# Antibody design against a Nocardia recombinase domain

The target is a resolvase/invertase-type recombinase catalytic domain-containing protein from Nocardia mangyaensis.

Target sequence: MKPTAIGYLRSDISGTAQNWDEIRIRSLAKRYGYDLAKTIVCTPRTSDPITRLITTAHRTAAETVFTPHLAHLGTELPNALIRTCDVITVNDENTYARTYFVFASPTVIT

Starting Fv, numbered sequentially along each chain: VH: QVQLVQSGAEVKKPGSSVKVSCKASGGSIMIVIISWVRQAPGQGLEWMGGIFPLYGATNYAQKFQGRVTITADESTSTAYMELSSLRSEDTAVYYCARARILMGVIKFWGQGTLVTVSS VL: DIQMTQSPSSLSASVGDRVTITCRASQSVSDYLNWYQQKPGKAPKLLIYAADLLQSGVPSRFSGSGSGTDFTLTISSLQPEDFATYYCQQSYSSVWTFGQGTKVEIK

Every structure and outcome here is computed, not measured.

## 1. VH L102Y/VL Y32Q/VL S94Y

VH L102 lies against target I82–C85 and R98, its backbone hydrogen-bonding to D86. VL Y32 contacts target R98, while VL S94 grazes Y100 and F101. How do these swaps fare against the starting design?

Prediction: The candidate is far less likely to bind, by the model, which cannot place it reliably. Tyrosine may crowd the leucine's site, and glutamine gives up an aromatic surface.

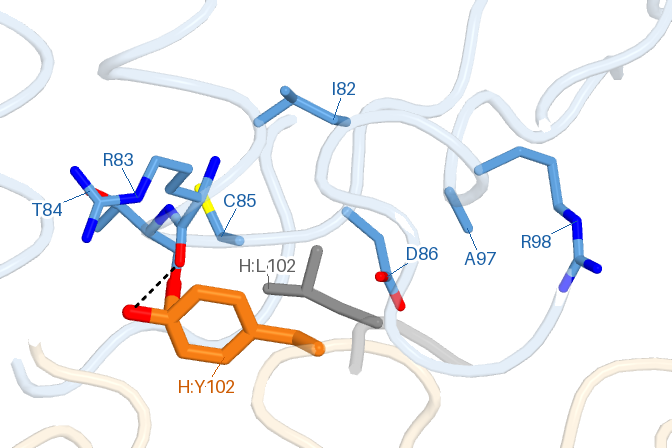
VH L102Y beside target I82–D86 and R98, with the old side chain gray, the new one orange and target residues blue. The close-ups each come from a single predicted structure, whose polar contacts are dashed; a bond that most other predictions lack is treated as absent in the text.

## 2. VH I29A/M30I

Neither of these CDR-H1 residues touches the target consistently. Can swapping them matter?

Prediction: Predicted affinity increases greatly, and this becomes the reference. VH A29 meets target Y34, while VH I30 rests on target Y32 and forms a backbone hydrogen bond with it. The salt bridge to target E63 passes from VH R98 to VH K107, and VH L102 loses its bond to target D86. Together, the swaps probably let the loop settle against the tyrosines.

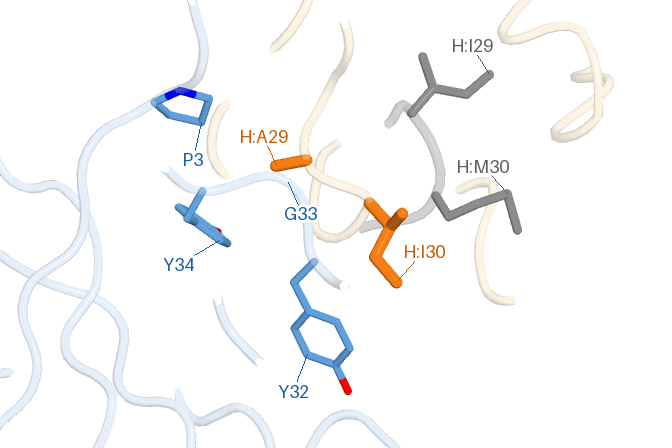
VH I29A/M30I near target P3, Y32 and Y34, with the old binder laid onto the new pose.

## 3. VH A29L/VH L54M/VL Y92W

VH A29 contacts target Y34, VH L54 brushes T110, and VL Y92 rests on Y100. What do these hydrophobic replacements bring?

Prediction: The candidate is predicted to bind much worse. VH M54 contacts target T110 and VL W92 keeps Y100, but VH L29 disengages and VH I30 loses its backbone bond. Like the original isoleucine, leucine may be too large at VH 29.

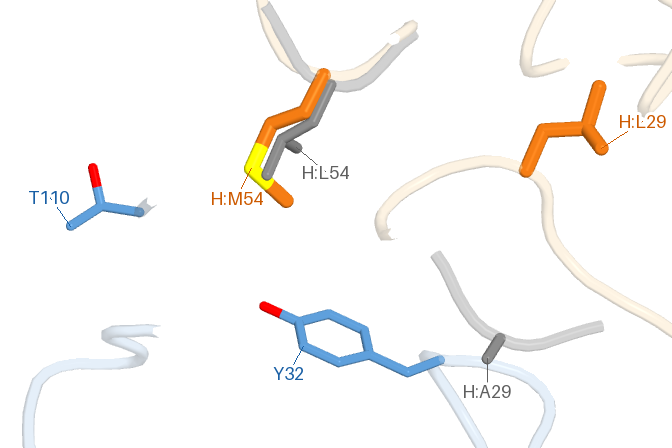
VH A29L/L54M with target Y32 and T110, the old binder laid onto the new pose.

## 4. VH I101H/VL Y32V

VH I101 touches target A97 and bonds through its backbone to T99. VL Y32 spans target R98 and Y100. Do histidine and valine suit these sites?

Prediction: Predicted affinity falls sharply, and no dependable pose emerges. Histidine may be too polar here, or valine too short to replace the ring.

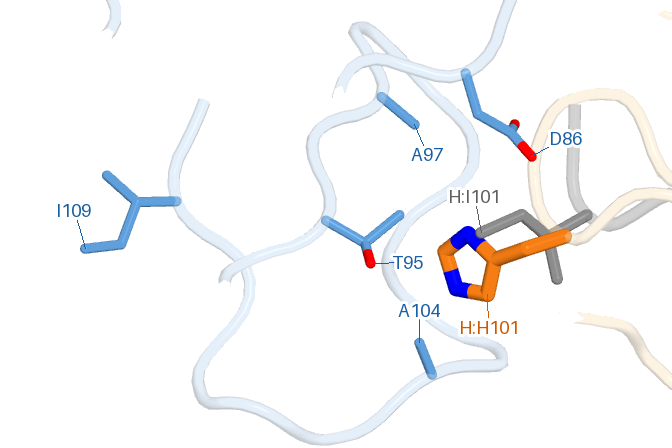
VH I101H among target D86, T95 and A97.

## 5. VH I31F/VL Y32K

VH I31 only skims target Y34 and T95, while VL Y32 lies against R98 and Y100. What follows from adding a ring at one site and a charge at the other?

Prediction: The model finds binding far less likely. In a different pose, VH F31 meets target K30 and VL K32 forms a salt bridge with target E93. Repulsion between the lysine and target R98 could explain the move.

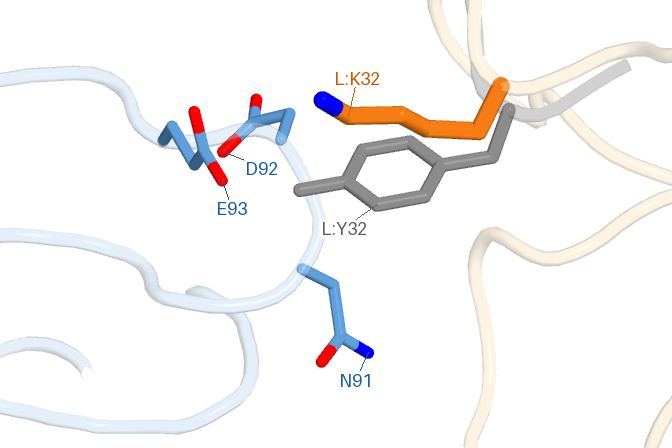
VL Y32K near target N91, D92 and E93, with the old binder laid onto the new pose.

## 6. VL S30K/Y32F/Y49F

VL S30 grazes target R98, VL Y32 contacts R98 and Y100, and framework VL Y49 brushes R83 and T84. What happens with a new lysine and both tyrosine hydroxyls removed?

Prediction: This candidate is predicted to bind better and becomes the reference. VL F32 and F49 keep the same partners, VL K30 skims target Y100, and VH Q1 leaves target M1. These contacts do not explain the gain.

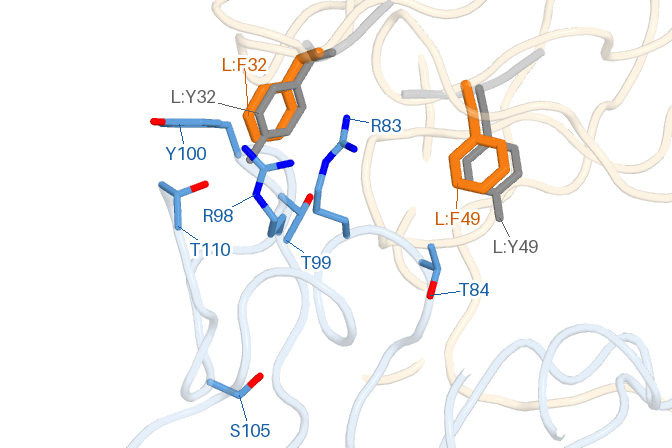
VL Y32F/Y49F with target R83, T84, R98 and Y100.

## 7. VL F49Y/V95T

VL F49 lightly touches target R83 and T84, and VL V95 has no lasting contact. Does a hydroxyl at each position count?

Prediction: Predicted affinity is essentially unchanged, so the reference stays. Neither residue gains a partner, suggesting that either ring serves at VL 49.

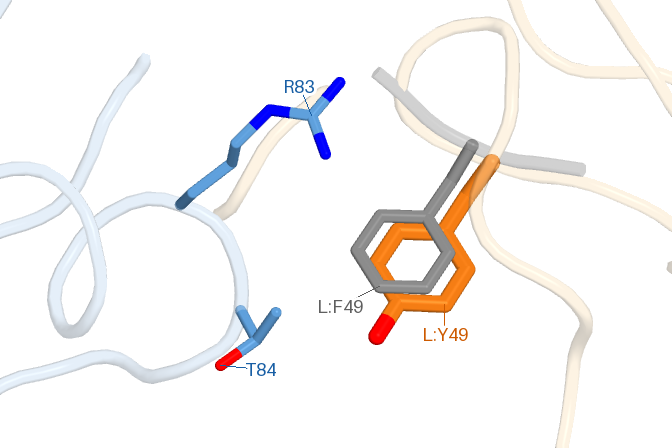
VL F49Y beside target R83 and T84.

## 8. VH N59Y/VL Y92Q

VH N59 contacts target F101, and VL Y92 contacts neighbouring Y100. How does trading polar and aromatic side chains work out?

Prediction: Binding is predicted to be much worse, with no reliable placement. Tyrosine at VH 59 may crowd target F101, though the glutamine could also contribute.

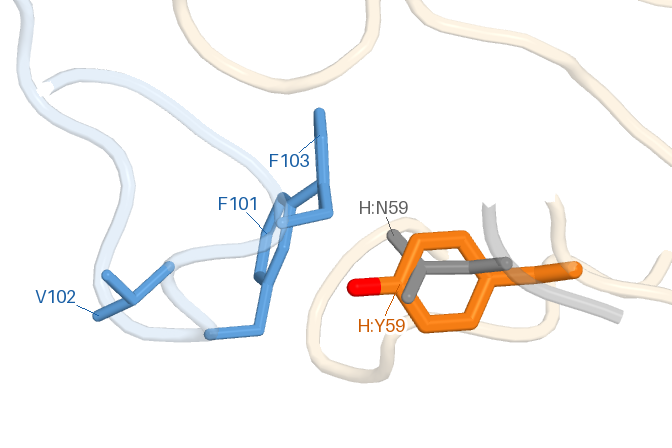
VH N59Y near target F101, V102 and F103.

## 9. VL D31Y/F49N

VL D31 forms salt bridges with target R83 and R98, while VL F49 skims R83 and T84. Can neutral, polar side chains serve here?

Prediction: Predicted affinity decreases steeply. VL Y31 hydrogen-bonds to target N79 and VL N49 to the backbone of target R83, but the aspartate's bridges vanish and VH R100 leaves target E63. The new bonds probably cannot replace that charge pairing.

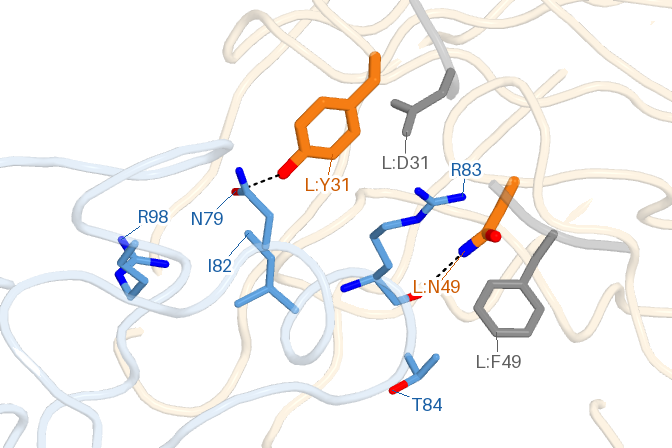
VL D31Y/F49N with target N79, R83, T84 and R98.

## 10. VH R98W/VL W96M

VH R98 touches target M1, and VL W96 lies against target F101. What comes of gaining one tryptophan and giving up another?

Prediction: The candidate is predicted to bind worse. Neither new residue holds a contact, and VH L102 slips off target C85 and D86. Methionine may cover target F101 less well than a broad ring.

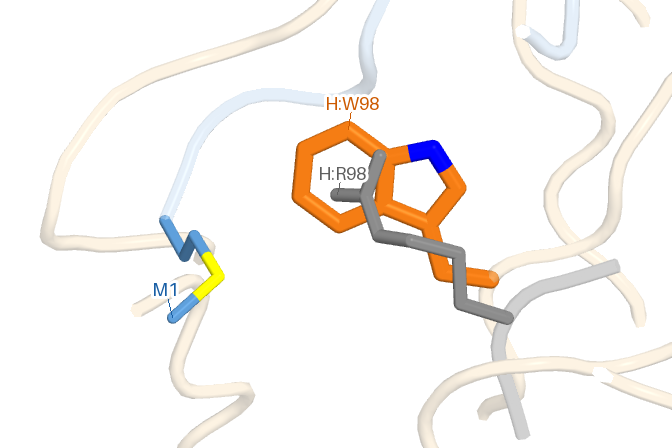
VH R98W near target M1.

## 11. VH I30A/VH L102Y/VL F49Y

VH I30 holds target Y32, VH L102 lies along target R83–D86, and VL F49 brushes R83 and T84. How does this combination compare with the reference?

Prediction: By the model, it is much less likely to bind, and its pose is uncertain. VL F49Y was tolerated earlier, so suspicion falls on lost packing at VH 30 or extra bulk at VH 102.

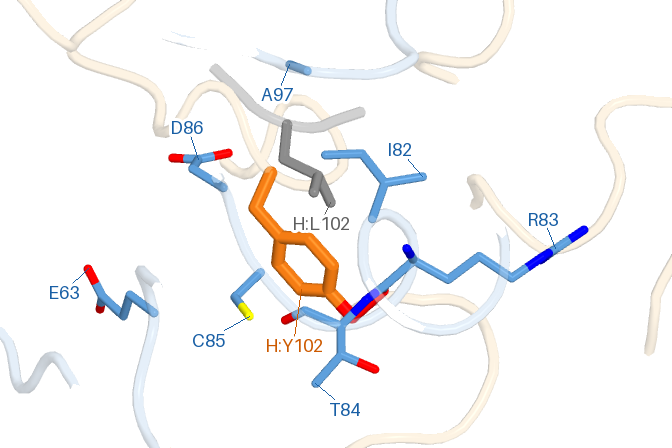
VH L102Y beside target E63 and I82–D86.

## 12. VH G26L/VL F32W/VL L53Y

VH G26 grazes target M1 and K2, VL F32 contacts R98 and Y100, and VL L53 covers R83 and T84. What does enlarging them all do?

Prediction: A large drop in predicted affinity follows. VL Y53 keeps its partners, but VH L26 makes no steady contact, VL W32 loses target Y100, and VH R100 loses its bonds to target E63. Added bulk may shift the fit.

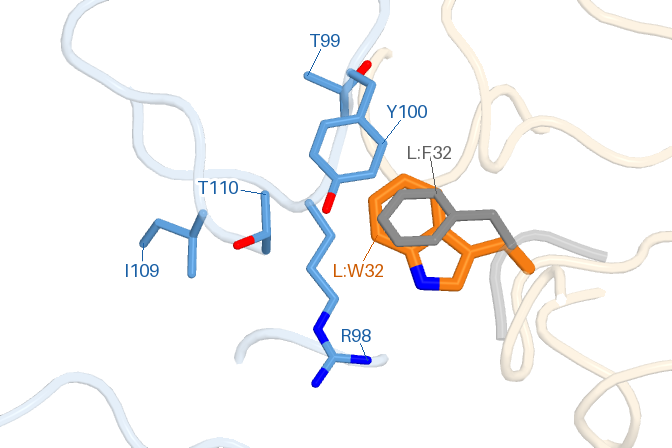
VL F32W near target R98, T99 and Y100.

## 13. VH G50T/VL A50V/VL S93R

VH G50 skims target F101, the backbone of VL A50 bonds to target R83, and VL S93 brushes Y100. How do bigger side chains fare at these sites?

Prediction: The candidate is predicted to bind far worse and finds no convincing pose. Branched residues may crowd either position 50, and arginine adds positive charge facing an already basic region.

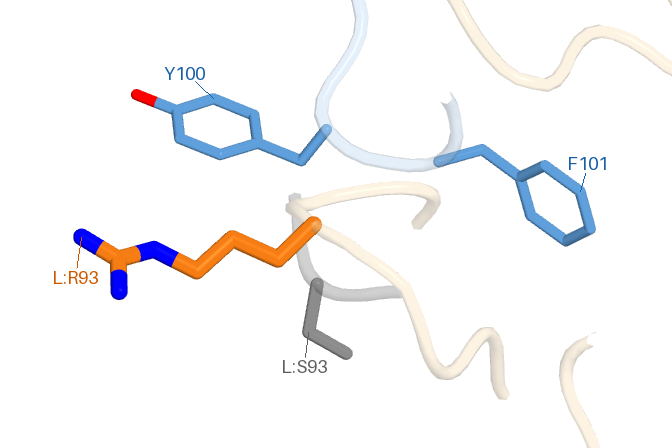
VL S93R near target Y100 and F101, with the variant laid onto the earlier design's pose.

## 14. VL V29I/F32Y/Y92G

VL V29 has no steady partner, VL F32 contacts target R98 and Y100, and VL Y92 also rests on Y100. What results from restoring one tyrosine and removing another?

Prediction: Predicted affinity increases, making this the reference. VL Y32 hydrogen-bonds to target R98 and lies along R98–Y100. VL G92 only grazes target Y100, and VL I29 still lacks a steady contact. Glycine may make room for this fit, but no swap is isolated.

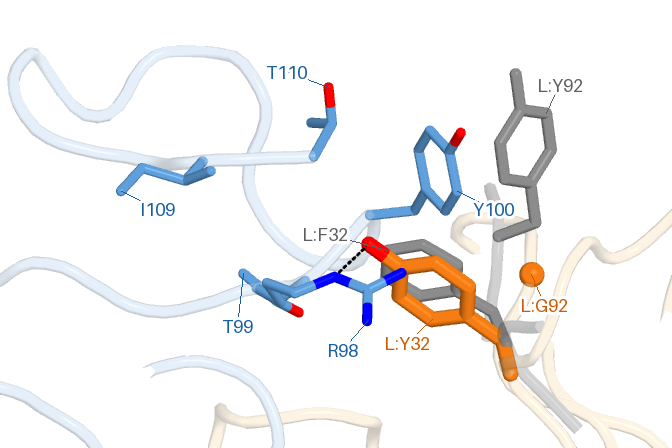
VL F32Y/Y92G with target R98, T99 and Y100.

## 15. VH F52Y/VL D31G/VL L53I

VH F52 covers target F101 and V102, VL D31 pairs with R83 and R98, and VL L53 contacts R83 and T84. What do two conservative swaps and a glycine yield?

Prediction: Binding becomes far less likely, by the model, and the pose is unresolved. As in candidate 9, removing the aspartate is a plausible cause.

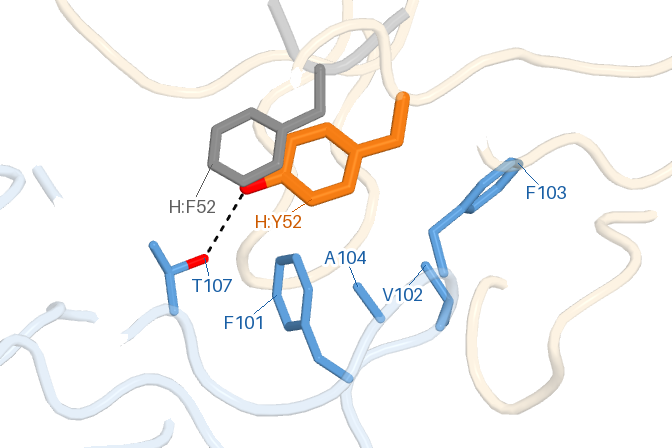
VH F52Y near target F101, V102 and F103.

## 16. VH L102P/VL G92K

VH L102 sits against target R83–C85, and VL G92 skims target Y100. Do proline and lysine suit these loops?

Prediction: The candidate is predicted to bind much worse, without a trustworthy pose. Like tyrosine, proline may fit the leucine's site poorly, and lysine could also interfere.

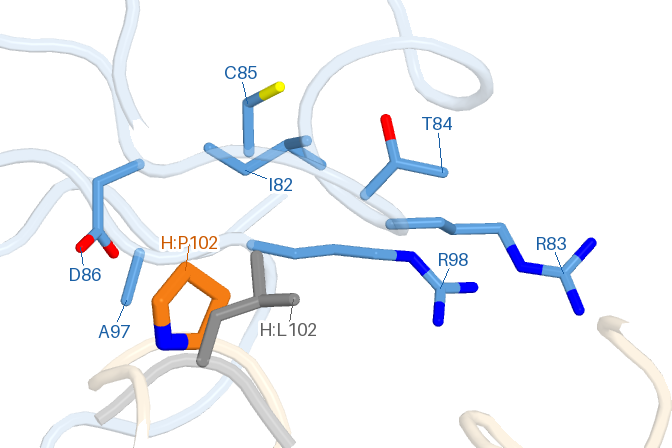
VH L102P beside target I82–D86 and R98.

## What the predictions favor

Candidate 14 is the best design, with a confidently modelled interface and far higher predicted affinity than the start. It carries VH I29A/M30I and VL V29I/S30K/Y49F/Y92G, with VL 32 back to tyrosine.

Final sequence: VH: QVQLVQSGAEVKKPGSSVKVSCKASGGSAIIVIISWVRQAPGQGLEWMGGIFPLYGATNYAQKFQGRVTITADESTSTAYMELSSLRSEDTAVYYCARARILMGVIKFWGQGTLVTVSS VL: DIQMTQSPSSLSASVGDRVTITCRASQSIKDYLNWYQQKPGKAPKLLIFAADLLQSGVPSRFSGSGSGTDFTLTISSLQPEDFATYYCQQSGSSVWTFGQGTKVEIK

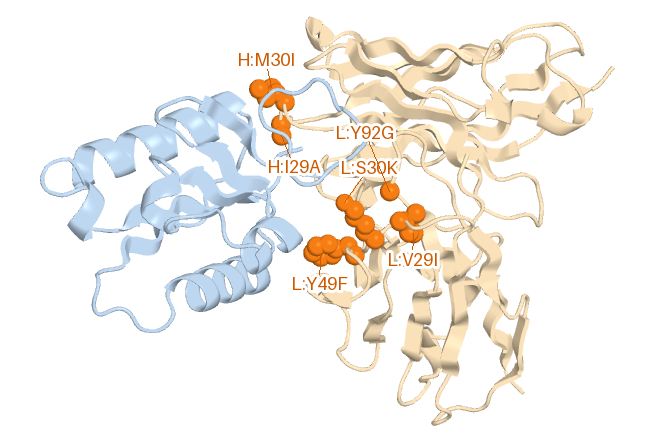
The final complex, with the target pale blue, the binder pale orange and side chains that differ from the start as orange spheres.

Because swaps came in groups, preferences at single positions are inferences. The predictions favor a small VH 29 and a hydrophobic VH 30 against target Y34 and Y32. They favor aliphatic VH I101 and L102 against target A97 and R83–C85, and tyrosine or phenylalanine at VL 32 along target R98–Y100. Target F101 is best left enclosed by VH I33, W47, F52 and N59 together with VL W96.

Charges should be complementary: acidic VL D31 faces target R83 and R98, VL D52 also pairs with R83, and basic VH R100 and K107 meet target E63.

The predictions argue against removing VL D31, replacing VH L102 with tyrosine or proline, putting a nonaromatic residue or tryptophan at VL 32, and adding bulk at VH 29 or around target F101.